Client: A phenylalanine sits on a strand of my target, with the binder's own strand and a helix gathered around it. The target is a DUF302 domain-containing protein from Monosporascus, and the binder is a 90-residue minibinder.

Target sequence: MDYTYRAHLESGNYEAASEAIEALPRFNNFTEEPRDFGRLLSIAGEHGRKALQHQIGNPVAATTMAKYKVEASLYLSVTVLLHVDDGVVAFEYDRPRSMMRQFRHTALYEASERLDCGLYDRLCEITGRDEHA

Starting binder: QLEEEEEAEEEDETRRRRRLELEIEFLGDEDGKRRYRVVVYVVDDDGEKEEVFVVEVDEDAADEAEAAGLNERQRALLRIARLAIRFALN

Backbone model:
Amino acid sequence: MDYTYRAHLESGNYEAASEAIEALPRFNNFTEEPRDFGRLLSIAGEHGRKALQHQIGNPVAATTMAKYKVEASLYLSVTVLLHVDDGVVAFEYDRPRSMMRQFRHTALYEASERLDCGLYDRLCEITGRDEHA
Amino acid sequence: QLEEEEEAEEEDETRRRRRLELEIEFLGDEDGKRRYRVVVYVVDDDGEKEEVFVVEVDEDAADEAEAAGLNERQRALLRIARLAIRFALN
């Protein structure tokens, strides 16, 4: 991932940071590379397991929600698991609207509903934007 | 907290987890092209499945299925189905 926006943040160049974030591929905005838990499980002796952990988010959108309650940042990169079990492929994630209810903040919850409704489309962006997968 | 009213209104929408399952069936080899049937389900917390998409695809034939009059959400599900084939079978 291109991390140019981090240097801009450290220098206080917030407009440049926002522009750099928006120029990233949509699939990898602010997110790290997928974590390959399948390969990691080989340490425990479980070989051939297929599991990829994805983090999906947009840092500019996340700050508009975190300004209400910074604790919401715990869930503003949505973790999505892609895995196979007995030949069944599954995408699995905790819903943002459900997680944000705990903060009891109306504007935050309303924003989380918009994120939740659009997360299905973000799964599509993962699969449709990854030219190298 | 809008506990009682929201809990009543959101009983269907208060599930903490969303899960999509993709079942992949190999249909055979036609002229060196492997074909698959993919069924996409949405699964609730009780494990109940609702079929939301079914498609038959060639392993390499993304172009034809993508153009076949699908709406935008169905096109996304097709791309997910093709990713699932490659992920599960490689």

Consultant: That is the target's Phe91. Every structure and effect here comes from a computed prediction of the interface, not a measurement. Swapped residues are the binder's, and the partners they touch are the target's.

Client: Loop residue Arg15 makes a backbone hydrogen bond to Ser98. Any binding benefit from serine in place of Arg15?

Consultant: Yes, a predicted benefit. Serine keeps that bond and adds one to Arg95, perhaps because a small polar residue suits this loop. This mutant becomes the current lead.

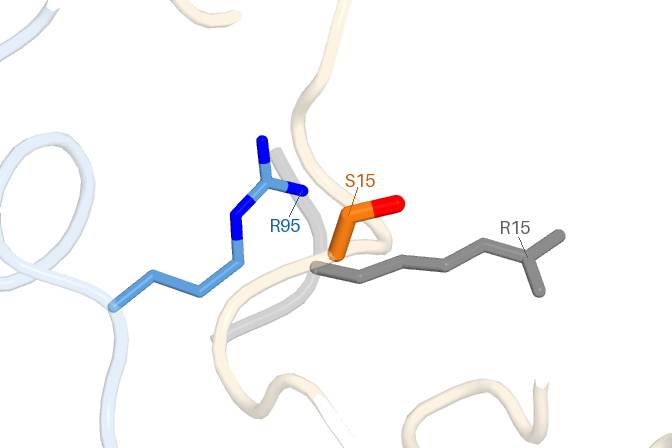
Serine in place of Arg15 near the target's Arg95, with the old side chain gray, the new orange and the target blue. These views use one predicted model apiece and draw its polar contacts as dashes; the text counts only contacts that most of the models share.

Client: Leu83, on the second helix, rests against Phe91 and Gly128. Does alanine in its place strengthen, weaken or preserve binding?

Consultant: Weakens, by this estimate. Alanine touches Cys124 and Thr127 but seems too short to reach Phe91.

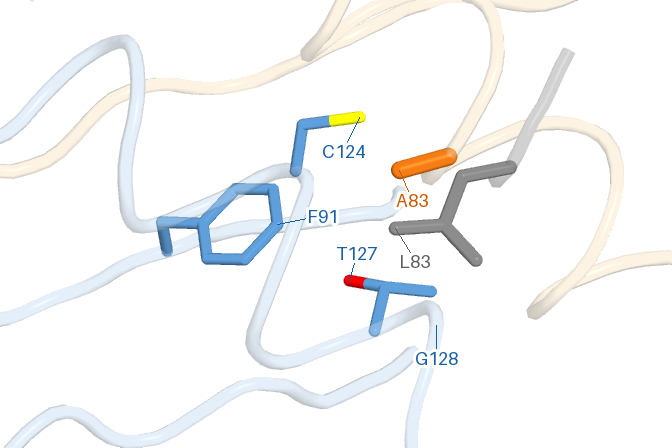
Alanine in place of Leu83, with the target's Phe91, Cys124, Thr127 and Gly128.

Client: Take phenylalanine in place of Glu5, lysine in place of Glu13 and lysine in place of Phe87. Glu5 has no steady partner, Glu13 grazes Arg101, and Phe87 nestles among Lys50, Leu52, Leu82, His83 and Val84. Would this outcompete the current lead?

Consultant: No, it is predicted to lose. None of the new residues holds a contact, and the binder shifts. Removing the ring from its largely hydrophobic pocket is the likeliest cause, though the swaps come together.

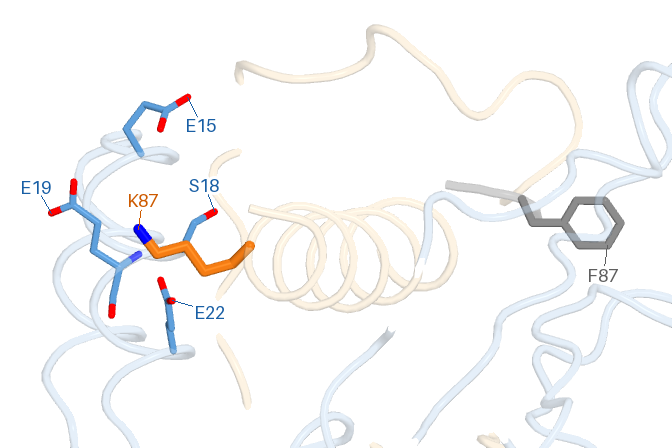
Lysine in place of Phe87, with the old binder overlaid on the new pose and the target's Glu15, Ser18, Glu19 and Glu22.

Client: On the strand, Leu22 pairs backbones with Val89 and touches Val89 and Phe91, Glu23 is free, and Ile24 brushes Val89. Are glutamate in place of Leu22, arginine in place of Glu23 and leucine in place of Ile24 an improvement?

Consultant: No, a large predicted regression. Arg23 reaches Val88 and Glu22 keeps the pairing, but the pose moves, and the binder's positions 22, 80 and 83 all lose Phe91. A charge may be unwelcome in that nonpolar cluster.

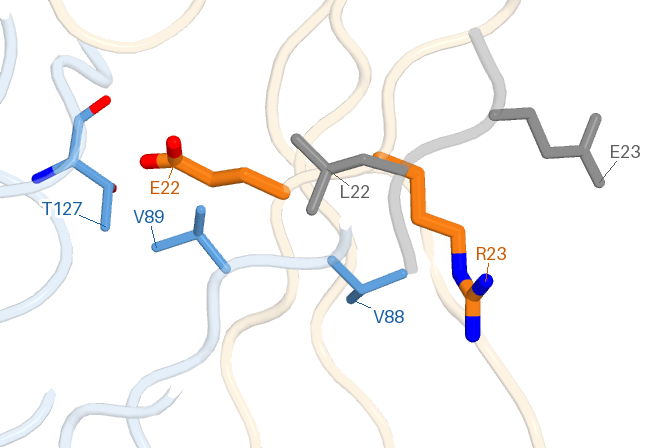
Glutamate in place of Leu22 and arginine in place of Glu23, with the old binder overlaid and the target's Val88, Val89 and Thr127.

Client: Suppose I put valine in place of Ser15, proline in place of Arg16 and isoleucine in place of Arg18. Ser15 bonds to Arg95 and Ser98, while the arginines pair backbones with Arg95 and Tyr93 respectively. What happens?

Consultant: Predicted binding stays put, so the lead stands. Val15 and Pro16 trade hydrogen bonds for packing, while Ile18 keeps the pairing and removes a positive charge beside Arg95. Gains and losses may cancel.

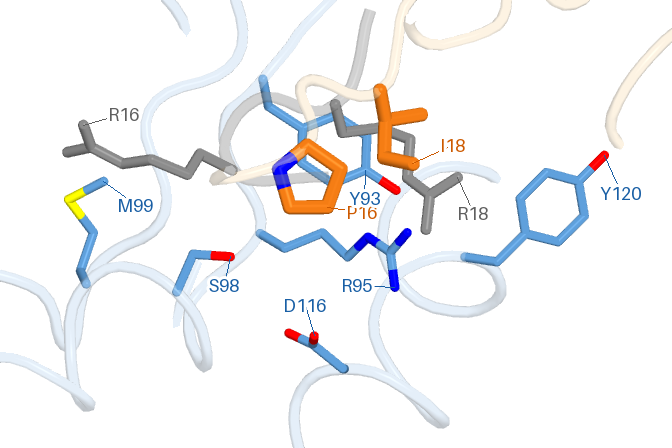
Isoleucine in place of Arg18 and proline in place of Arg16, with the target's Tyr93, Arg95 and Ser98.

Client: Is methionine in place of Leu83, the neighbour of Phe91 and Gly128, likely to harm binding?

Consultant: Yes, it is expected to. Methionine touches Leu82, Phe91 and Thr127, but the binder's Leu22 loses Phe91. Alongside alanine, this suggests that leucine's shape matters.

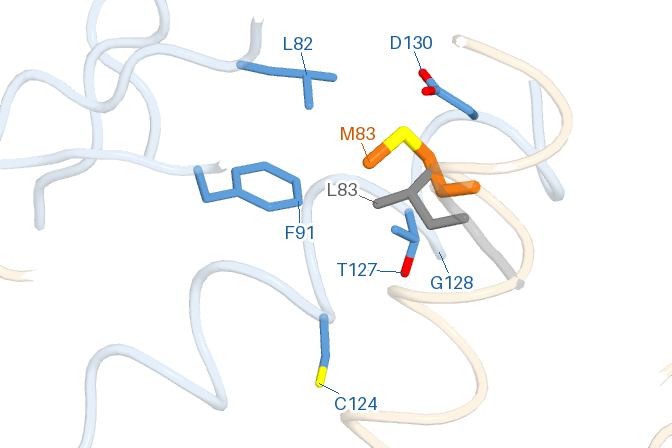
Methionine in place of Leu83, with the target's Leu82, Phe91 and Thr127.

Client: Any benefit from tryptophan in place of Leu2, tyrosine in place of Leu22 and phenylalanine in place of Ile80? Leu2 is free, Leu22 touches Val89 and Phe91, and Ile80 touches Phe91, Leu123 and Cys124.

Consultant: None; the set is a predicted liability. Trp2 finds a patch around Arg104 and Tyr22 bonds to Leu123's backbone, but Phe80 moves to Ile126 and Thr127 as the pose shifts. Two added rings may crowd the core.

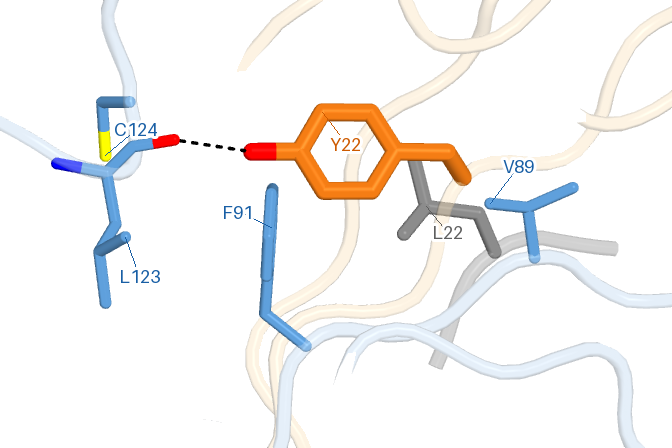
Tyrosine in place of Leu22, with the target's Val89, Phe91, Leu123 and Cys124.

Client: What is your estimate for aspartate in place of Arg16, lysine in place of Ala76 and leucine in place of Ala88? Arg16 pairs with Arg95 and touches Ser98, Ala76 has no steady contact now, and Ala88's backbone bonds to Lys50.

Consultant: Much stronger binding, by this estimate. The backbone bonds survive, Asp16 adds a hydrogen bond to Ser98 and a salt bridge with Arg101, Lys76 bridges to Asp121, and Leu88 covers Val84 and Val89. The binder's Arg18 also gains Asp116. Matched charges and extra nonpolar burial probably help, though no single swap can be credited. All three enter the current lead.

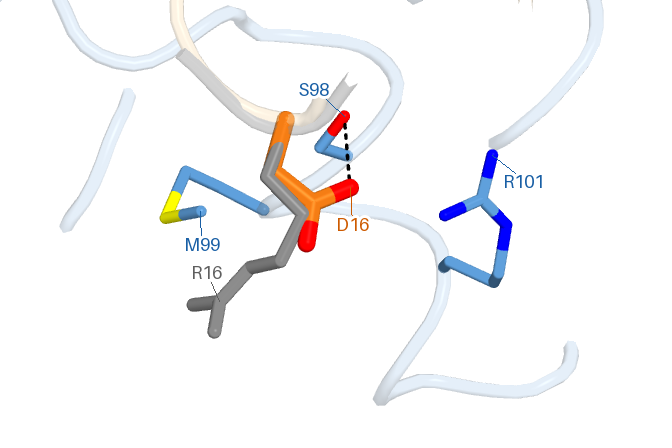
Aspartate in place of Arg16, with the target's Ser98, Met99 and Arg101.

Client: Glu5 is free, Arg73 grazes Tyr120, and Leu89 grazes Lys50. Would leucine in place of Glu5, glutamate in place of Arg73 and tyrosine in place of Leu89 outcompete the lead?

Consultant: Plausibly not; they are modelled as evenly matched, so the lead stays. Glu73 hydrogen-bonds to Tyr120, but the other two only skim the target. These positions seem peripheral.

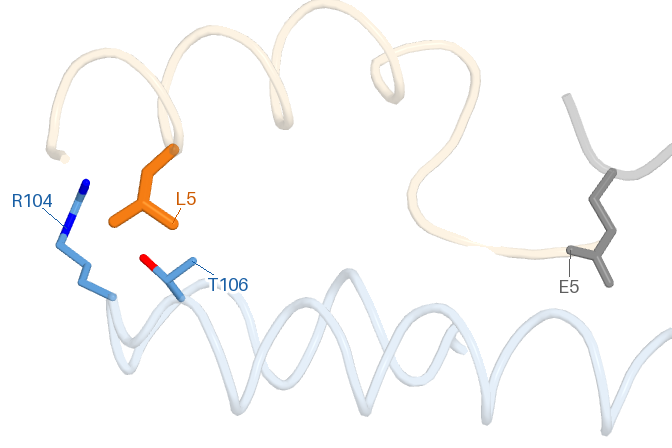
Leucine in place of Glu5, with the old binder overlaid and the target's Arg104 and Thr106.

Client: Glu9, on the first helix, has no steady partner. Is glutamine in its place an improvement?

Consultant: No, predicted binding is neither better nor worse. Glutamine finds no partner either, which probably explains it, and Glu9 stays.

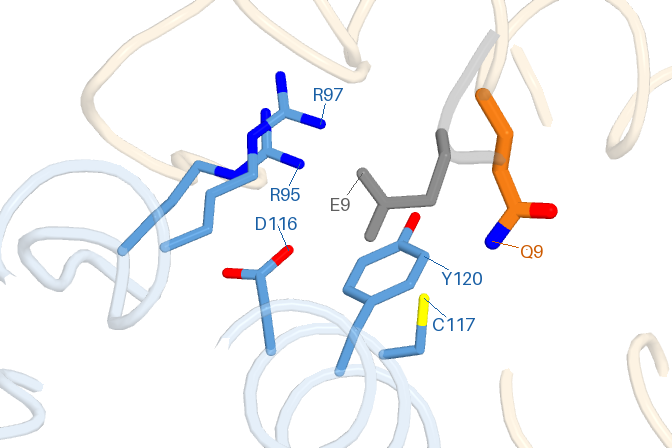
Glutamine in place of Glu9, with the target's Arg95, Arg97 and Asp116.

Client: Arg79 lies against Cys124. What happens with histidine in its place?

Consultant: Predicted binding decreases. Histidine still touches Cys124, while the binder's Leu83 loses Phe91. The contacts don't show why.

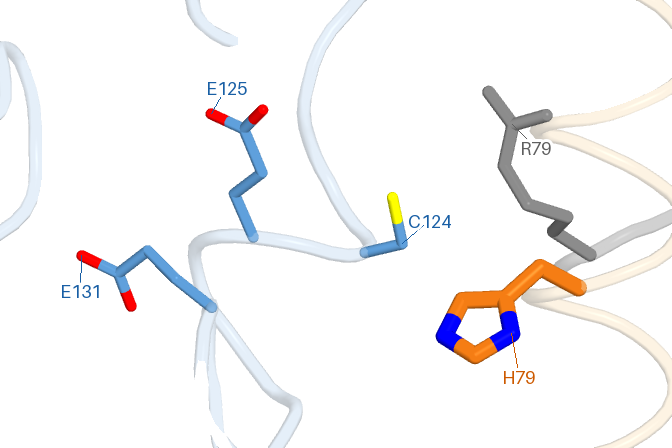
Histidine in place of Arg79, with the target's Cys124, Glu125 and Glu131.

Client: Ala84 sits against Val89. Is valine in place of Ala84 likely to be harmful?

Consultant: Yes, the predicted harm is large. Valine meets Phe91 instead, the pose shifts, and the binder's Arg18 loses its bridge to Asp116. There seems to be little room beyond a methyl group.

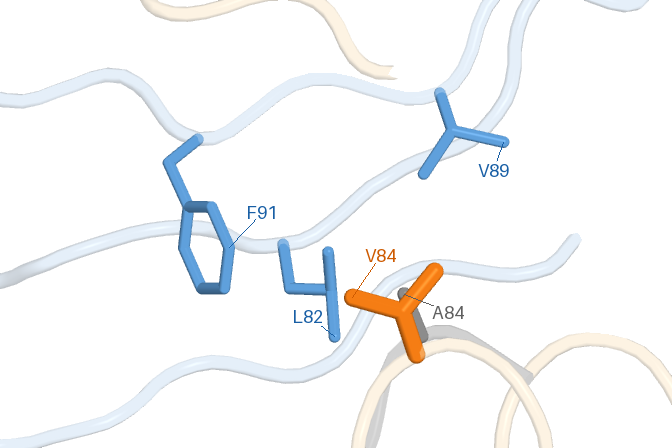
Valine in place of Ala84, with the old binder overlaid and the target's Leu82, Val89 and Phe91.

Client: Glu23 now touches Val88, Arg73 grazes Tyr120, and Arg82 is free. Any benefit from alanine in place of Glu23, tyrosine in place of Arg73 and lysine in place of Arg82?

Consultant: None; they are a severe predicted liability. No reliable bound arrangement emerges, and those modest contacts don't explain it.

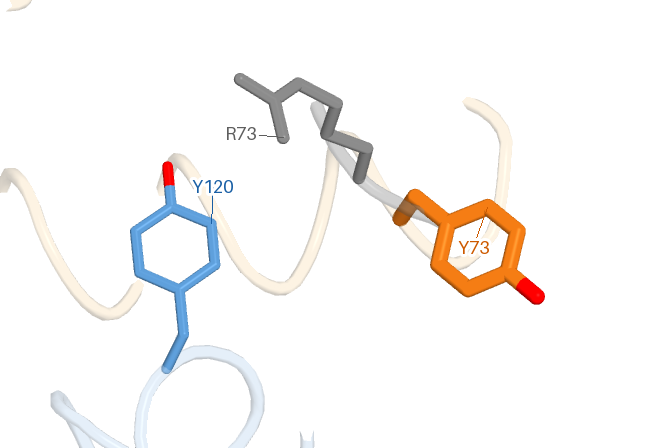
Tyrosine in place of Arg73, laid onto the lead's pose beside the target's Tyr120.

Client: Leu20 pairs backbones with Phe91 and leans on Tyr120. How do you rate phenylalanine in its place?

Consultant: It weakens binding greatly, by this estimate. The pairing holds, but the ring meets Phe91 rather than Tyr120 and the binder moves, probably to accommodate the bulk.

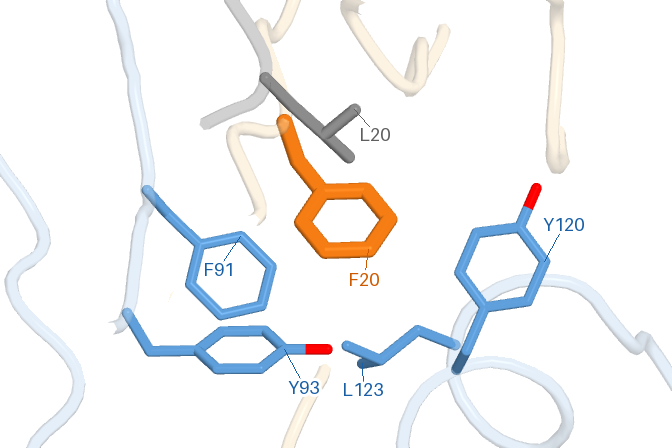
Phenylalanine in place of Leu20, with the target's Phe91, Tyr93, Tyr120 and Leu123.

Client: Would aspartate in place of Glu13, glutamine in place of Leu22 and asparagine in place of Leu88 outcompete the lead? Glu13's backbone bonds to Arg97, Leu22 covers Val89 and Phe91, and Leu88 covers Val84 and Val89.

Consultant: No, it is predicted to lose heavily, with no dependable placement on the target. Making both leucines polar plausibly undoes the hydrophobic packing, though neither swap is isolated.

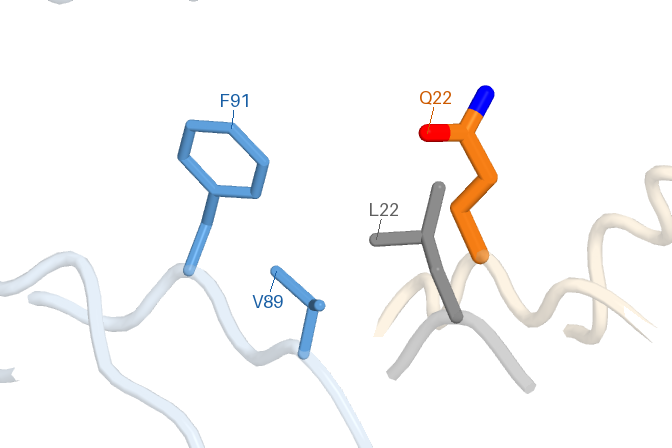
Glutamine in place of Leu22, laid onto the lead's pose beside the target's Val89 and Phe91.

Client: Phe87 occupies the pocket of Lys50, Leu52, Leu82, His83 and Val84. Is leucine in its place an improvement?

Consultant: No, a large predicted regression. Leucine loses Leu52, His83 and the backbone bond to Lys50, and apparently underfills the pocket.

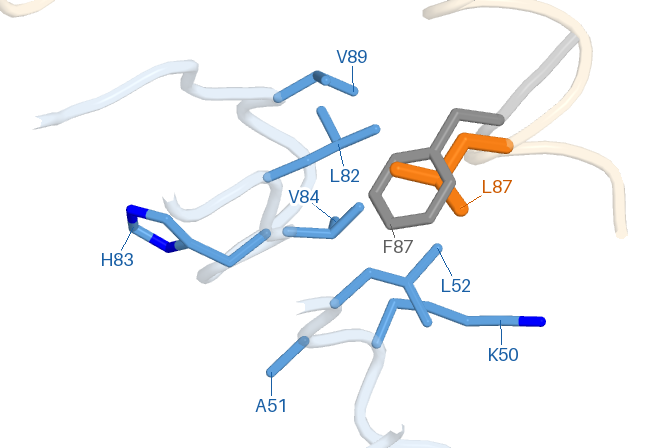
Leucine in place of Phe87, with the target's Lys50, Leu52, Leu82, His83 and Val84.

Client: And what happens with tyrosine in place of Phe87, in that same pocket?

Consultant: Predicted binding falls sharply. Tyrosine hydrogen-bonds to the backbones of Lys50 and Ala51, but the pose shifts and the binder's Ile80 and Ala84 lose Cys124 and Val89. Fitting the hydroxyl may displace the helix.

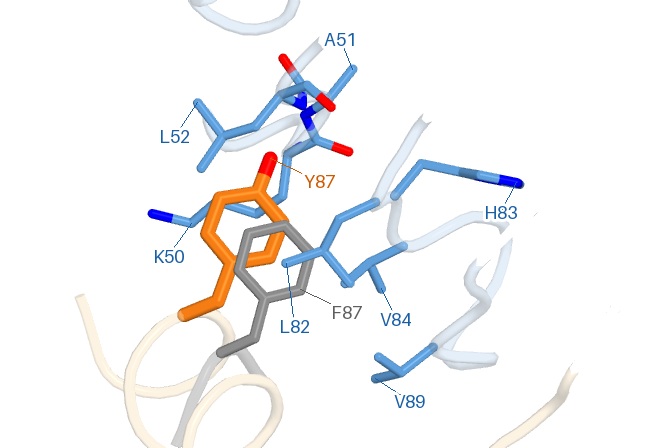
Tyrosine in place of Phe87, with the target's Lys50, Ala51, Leu52 and Leu82.

Client: Ser15 makes a backbone bond to Arg95. Is valine in its place, alone this time, likely to be harmful?

Consultant: Yes, it is expected to weaken binding. Valine touches Asp94 and Met99 but drops that bond, and the binder's Asp12 loses its own to Arg95. A branched side chain may distort the loop.

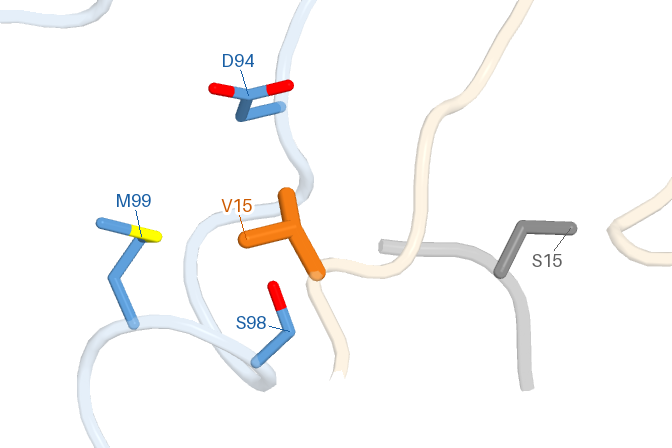
Valine in place of Ser15, with the old binder overlaid and the target's Asp94, Ser98 and Met99.

Client: Which design is best overall?

Consultant: The one carrying Ser15, Asp16, Lys76 and Leu88. It is predicted to bind far better than the start, with a confidently modelled interface.

Final binder: QLEEEEEAEEEDETSDRRRLELEIEFLGDEDGKRRYRVVVYVVDDDGEKEEVFVVEVDEDAADEAEAAGLNERQRKLLRIARLAIRFLLN

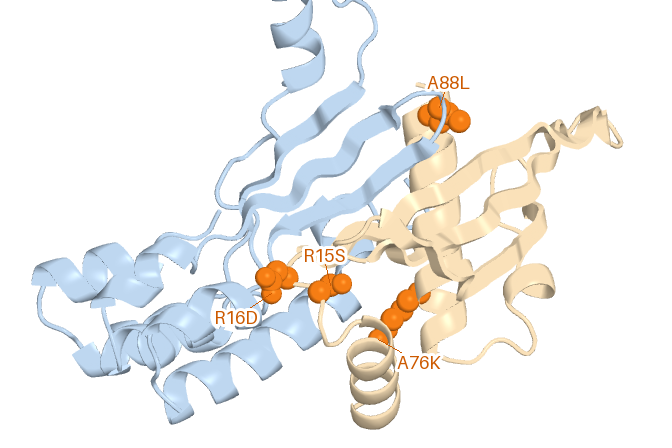
The whole final complex, with the target pale blue, the binder pale orange and the changed side chains as orange spheres.

Client: So what does this target want?

Consultant: The predictions favor a binder strand whose positions 16, 18, 20 and 22 pair with the target's Arg95, Tyr93, Phe91 and Val89. Over that goes a snug nonpolar core: the binder's Leu20, Leu22, Ile80 and Leu83, tiny Ala84, and Phe87's plain ring in its pocket.

At the rim they favor serine at 15, arginines at 17 and 19 facing the target's Glu92, and arginine kept at 79. As a set, they also favor an acid at 16 facing Arg101, a base at 76 facing Asp121, and leucine at 88. They disfavor extra bulk at 20 or 84, a shorter or more flexible side chain at 83, and leucine or tyrosine at 87. Polar residues in the core also look costly, though that evidence comes from combined swaps.